# Nanobody design against a RelE/ParE family toxin

The binder, a nanobody, covers a patch of helix, loop and strand where exposed hydrophobic side chains lie between arginines. The target is a bacterial RelE/ParE family toxin from a type II toxin-antitoxin system. All structures and effects described here come from computation, not experiment.

Target sequence: MRRGVVSKSPQAQLDILDAALFIAEGDPLASDRFVDALTTTFDRLATFPLIGRARPELAPGLRSFPHRTYVIFYRPTPRGVHIVRVLHGARDLPPLLEDL

Starting nanobody: EVQLVESGGGLVQPGGSLRLSCAASGYSFSSYAFGWYRQAPGKGREFVAAIDSDGSTLYADSVKGRFTISRDNSKNTVYLQMNSLRAEDTAVYYCAAGDVENPDADYWGQGTQVTVSS

Numbering is sequential along each chain, not by an antibody scheme. Every change is in the nanobody. Each variant is built on and compared with the working design, the best so far, and replaces it only by improving on it.

## 1. G98L and D106E

What happens when CDR3 takes G98L and D106E together?

The pair is predicted to be highly damaging. Beforehand, G98 grazes the target's R44, F48 and I51, while D106 forms a salt bridge with R44 and rests against F48. The variant has no reliable modelled pose, so neither change can be singled out.

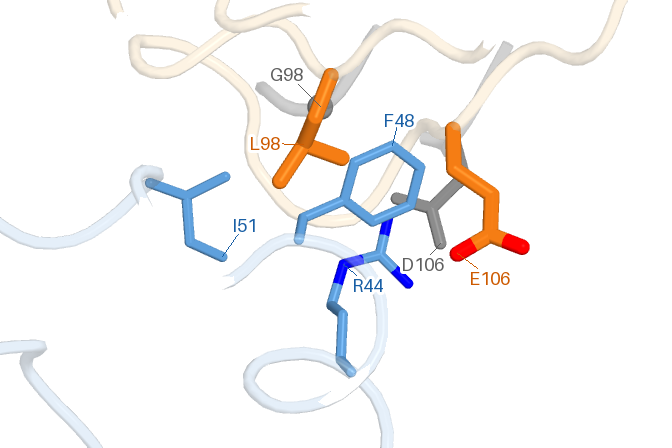
G98L and D106E beside target R44, F48 and I51, with old side chains in gray, new ones in orange and target residues in blue. Dashes in these pictures mark polar contacts in a single prediction; the discussion ignores those that don't recur across predictions.

## 2. A97Y and D106L

How do A97Y and D106L, both in CDR3, fare?

This variant is a poorer predicted binder. Tyrosine, like alanine, only brushes the target's F48. L106 lies against target T47 and F48 but cannot form the salt bridge to R44, a loss that may contribute.

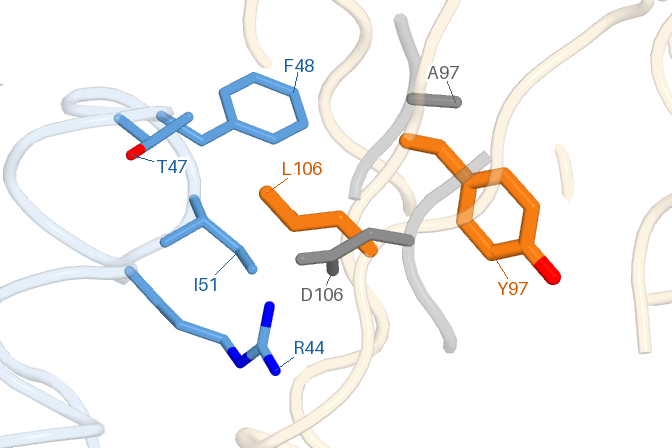
A97Y and D106L near target R44, T47, F48 and I51.

## 3. S53P and G98L

What follows from S53P in CDR2 with G98L in CDR3?

Predicted affinity is higher, and both changes enter the working design. Position 53 has no steady target contact either way. L98 settles against the target's F48 and I51, which glycine hardly reaches. Covering these hydrophobic side chains is a plausible benefit, although proline may also help by stiffening CDR2.

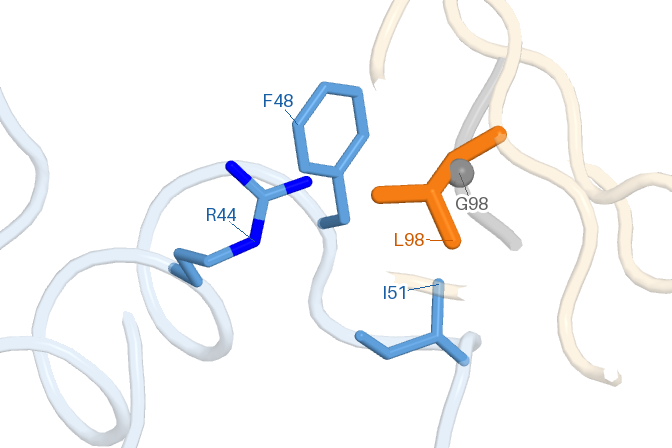
G98L with target R44, F48 and I51.

## 4. V100A

What does V100A do at this point in CDR3?

It is predicted to destabilize the complex greatly. Alanine still meets the target's I51, as valine does, while framework W108 loses contact with target F48. These shifts hardly explain so large an effect.

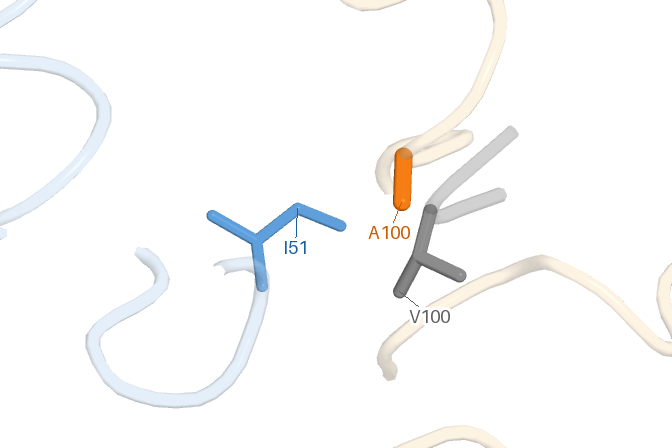
V100A beside target I51.

## 5. V100M and D104S

How does CDR3 respond to V100M with D104S?

The variant is predicted to bind far more weakly. In the working design, V100 touches the target's I51 and D104 skims R44. A longer side chain and a lost charge arrive together, and with no dependable pose the cause stays open.

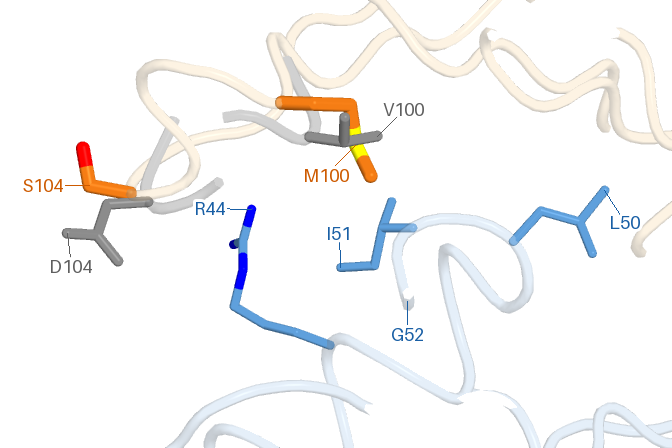
V100M and D104S, laid onto the working design's pose, near target R44, L50, I51 and G52.

## 6. D52G

What is the effect of D52G in CDR2?

The change is predicted to be advantageous and is carried forward. D52 lies against the target's L50 and forms a salt bridge with R63, whereas glycine scarcely touches L50. However, the nanobody's D54 takes over the bridge, and its A33 and Y37 gain contact with target I51 and T47, respectively. Removing the side chain may let the surrounding surface fit better.

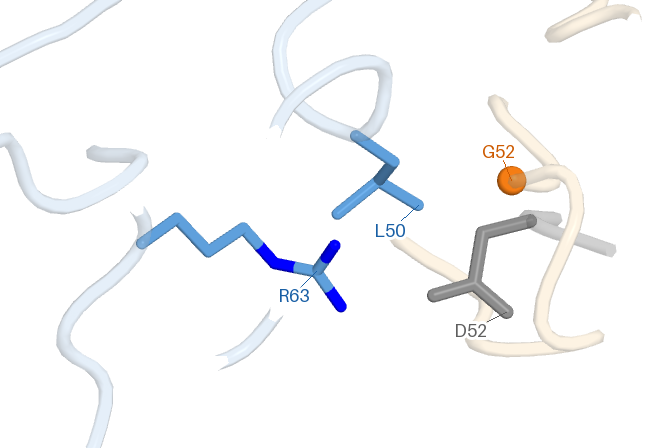
D52G with target L50 and R63.

## 7. V100A and D106E

What comes of combining V100A and D106E in CDR3?

Together they are predicted to stabilize the complex, and both join the working design. Position 100 still touches the target's I51 and position 106 still touches F48, so the contacts leave the gain unexplained. V100A alone is damaging in variant 4, so its effect seems to depend on D106E, D52G or both.

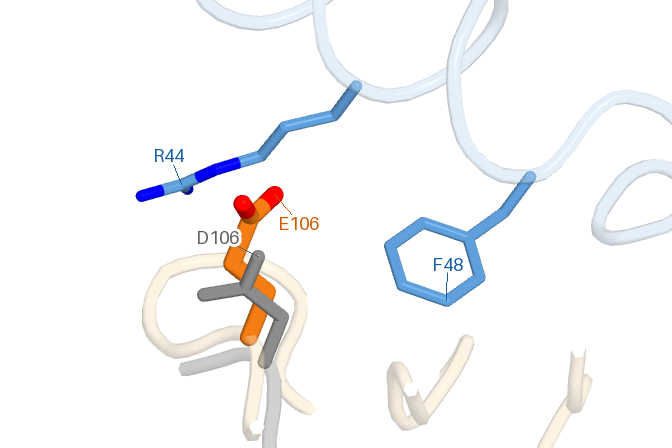
D106E beside target R44 and F48.

## 8. A97L and P103D

How do the CDR3 changes A97L and P103D affect the design?

Predicted affinity is much lower. L97 remains at the fringe of the target's F48. P103 makes a backbone hydrogen bond to target R44 and rests on F65, but aspartate loses both and only grazes R44. Proline may hold the loop in a useful shape that an added charge cannot replace.

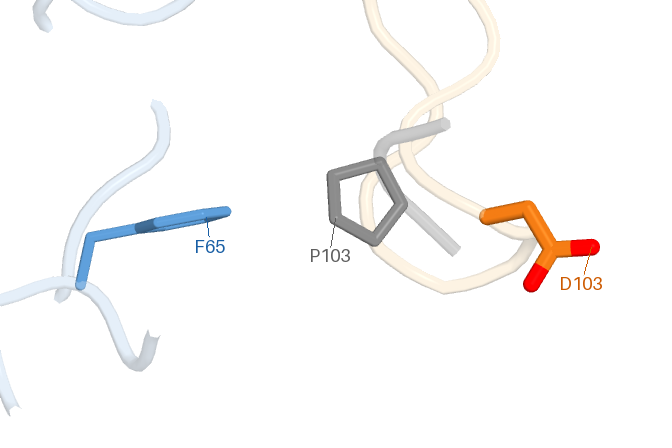
P103D beside target F65.

## 9. G52D and L98A

What happens with G52D in CDR2 and L98A in CDR3?

The result is a poorer predicted binder. D52 regains the target's L50 and R63, but the nanobody's D54 loses its bridge to R63. A98 keeps target F48 and I51 while giving up leucine's contact with R44. Variant 6 suggests that restoring aspartate explains at least part of the decline.

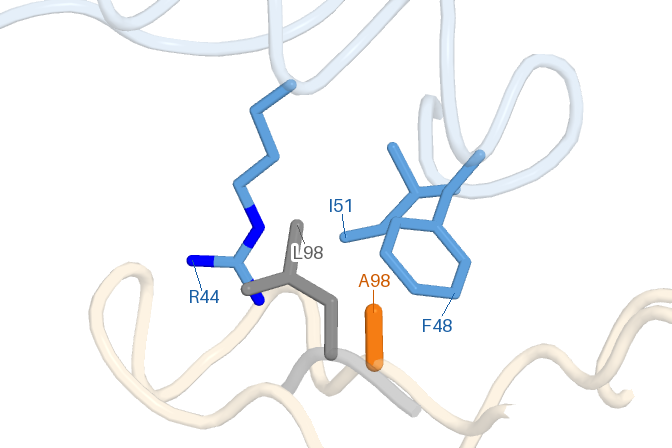
L98A with target R44, F48 and I51.

## 10. A96V

What does A96V do at the base of CDR3?

This single change is predicted to be severely damaging. A96 sits against the target's F48, and the valine variant cannot be placed with confidence. There may be too little room beside the ring for a branched side chain.

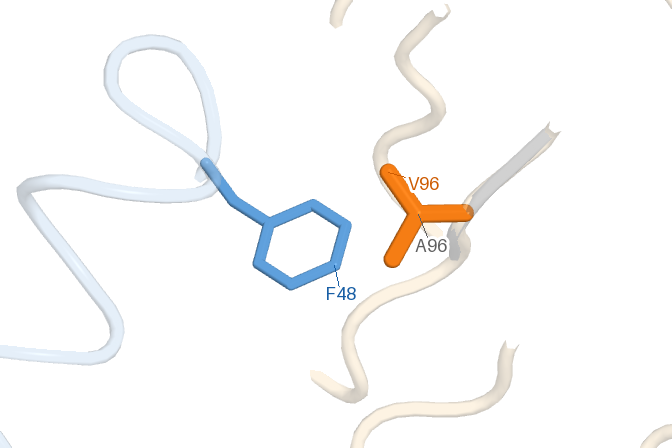
A96V, laid onto the working design's pose, beside target F48.

## 11. S56T and A97W

How does S56T in CDR2 combine with A97W in CDR3?

The pair is predicted to destabilize the complex strongly. Threonine preserves serine's hydrogen bond to the target's R63. Tryptophan gains no more hold on target F48 than alanine has, and the nanobody's A33 loses that residue. Bulk at 97 may disturb its neighbors, though it is never tested alone.

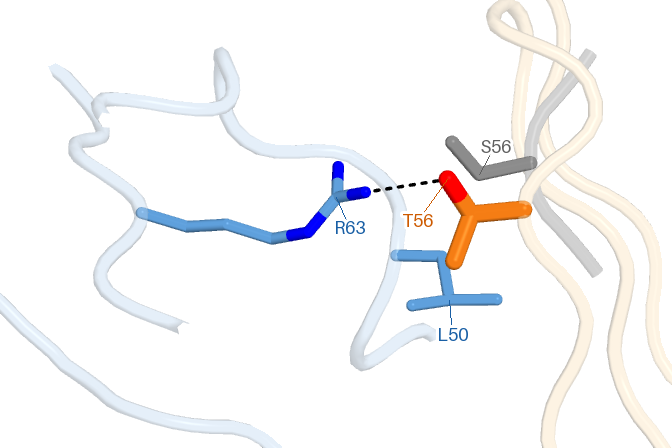
S56T with target L50 and R63.

## 12. D54G and A100F

What results from D54G in CDR2 and A100F in CDR3?

The variant is predicted to bind more weakly. F100 reaches beyond the target's I51 to F65 and P66, but G54 loses the salt bridge to R63. The wider hydrophobic contact apparently fails to compensate, or brings a cost of its own.

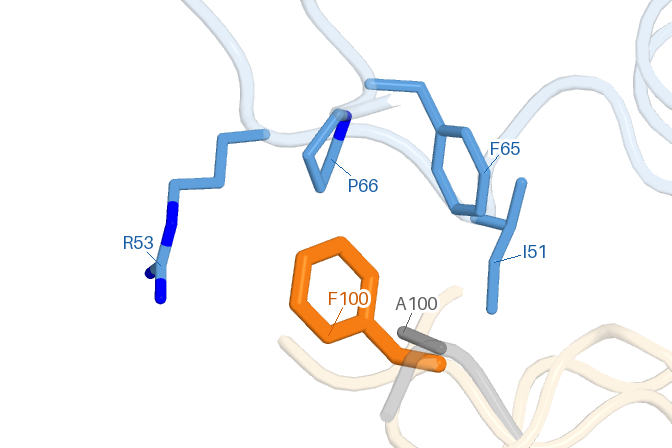
A100F among target I51, R53, F65 and P66.

## 13. S56K and L98Q

What do S56K in CDR2 and L98Q in CDR3 bring?

They make a much poorer predicted binder. Lysine loses serine's hydrogen bond to the target's R63 and puts a like charge nearby. Glutamine keeps leucine's contacts with target R44, F48 and I51, but its polar amide probably suits the hydrophobic pair less well. Either change could be responsible.

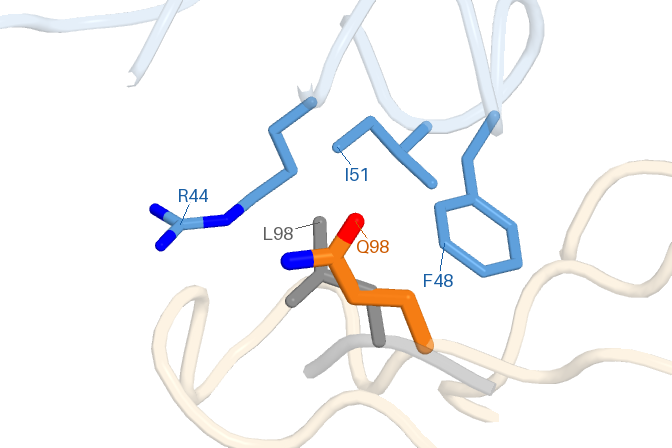
L98Q with target R44, F48 and I51.

## 14. L98I and D99F

How do the adjacent CDR3 changes L98I and D99F fare?

Predicted affinity is far lower. I98 retains the target's R44 and F48 but misses I51, and F99 loses aspartate's faint contact with I51. The nanobody's A33 and Y37 also lose packing contacts, suggesting a wider disturbance of the fit.

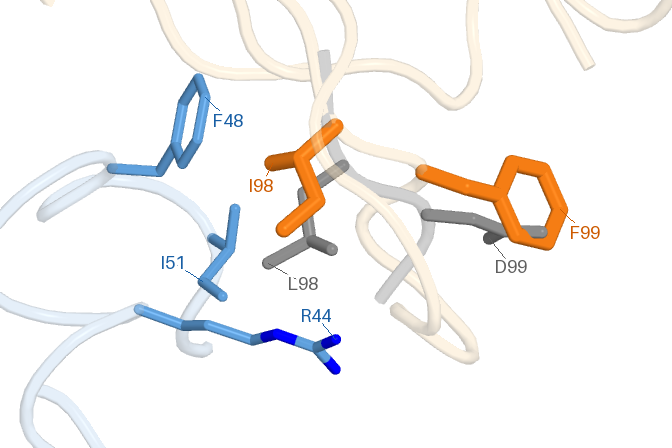
L98I and D99F near target R44, F48 and I51.

## 15. E106T

What is the effect of E106T in CDR3?

It is predicted to be damaging. Both residues touch the target's F48, so the contacts offer no explanation. Glutamate's length, or its charge near target R44, may matter.

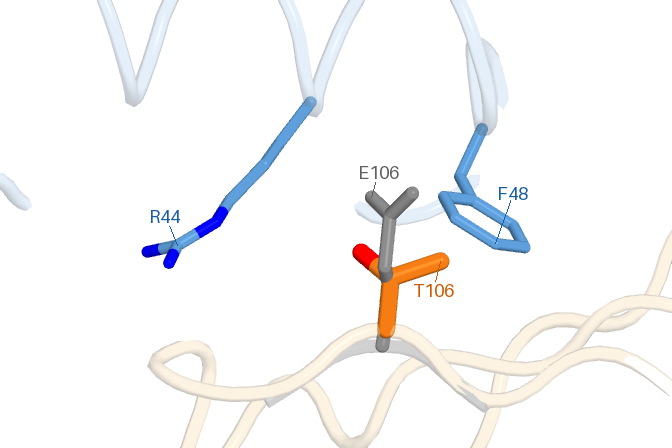
E106T beside target R44 and F48.

## 16. L58E and A100V

What follows from L58E in CDR2 with A100V in CDR3?

This variant is predicted to bind much more weakly. Beforehand, L58 covers the target's P49 and L50, and A100 meets I51. No trustworthy pose emerges afterward. A charge on that hydrophobic patch is the likelier culprit, since earlier working designs accommodate V100.

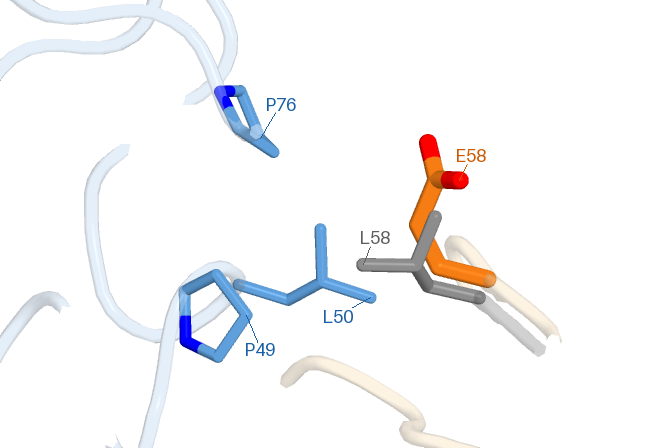
L58E near target P49, L50 and P76.

## 17. G52S and E106D

What happens with G52S in CDR2 and E106D in CDR3?

The combination is predicted to be very damaging. Serine makes fuller contact with the target's L50 than glycine does, and aspartate keeps F48. Yet the nanobody's D54 loses its bridge to target R63, and L98 loses R44. The bridge also disappears with D52, suggesting that a side chain at 52 interferes with it.

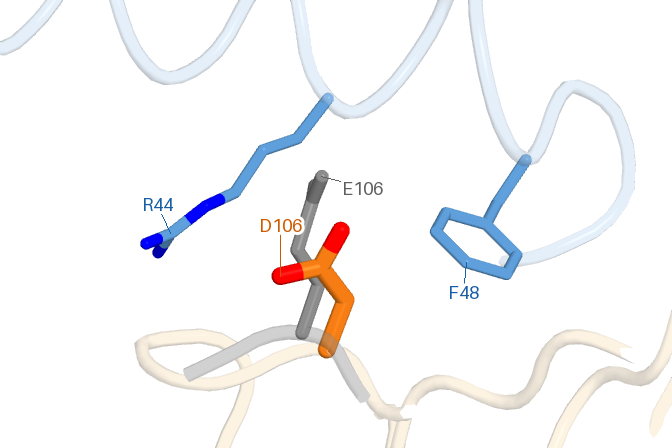
E106D beside target R44 and F48.

## What the target wants from a binder

The best design is variant 7, carrying D52G, S53P, G98L, V100A and D106E. It is a far better predicted binder than the starting nanobody, with a confidently modelled interface.

Final sequence: EVQLVESGGGLVQPGGSLRLSCAASGYSFSSYAFGWYRQAPGKGREFVAAIGPDGSTLYADSVKGRFTISRDNSKNTVYLQMNSLRAEDTAVYYCAALDAENPDAEYWGQGTQVTVSS

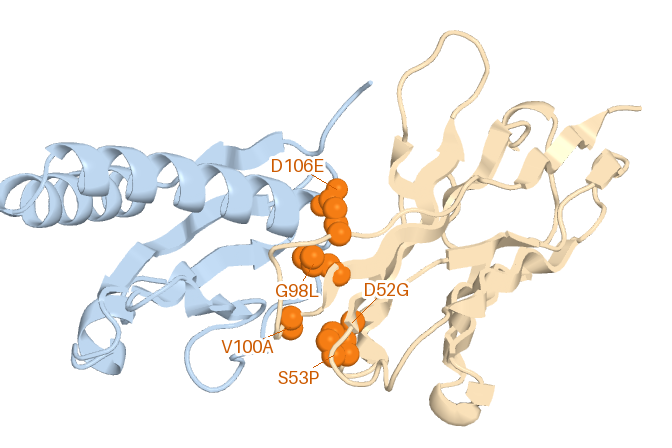
The final complex, with the target in pale blue, the nanobody in pale orange and side chains that differ from the start as orange spheres.

The predictions favor close hydrophobic cover for the target's F48 and I51, supplied by the nanobody's L98 and small alanines at 33, 96 and 100. Its A50 and L58 cover target L50, with L58 also on P49, while framework Y37 and W108 meet T47.

Polar partners suit the flanking arginines. The nanobody's D54 and S56 engage target R63, with glycine preferred at 52, and P103 and D104 make backbone hydrogen bonds to R44. At 106, beside target F48, glutamate is favored over threonine.

The predictions argue against valine at 96 and, less directly because the changes come in pairs, against bulk at 97, polar residues at 58 or 98, lysine at 56, and replacing D54 or P103. Context matters throughout, since G98L, V100A and D106E each also appear in a variant predicted to bind far more weakly.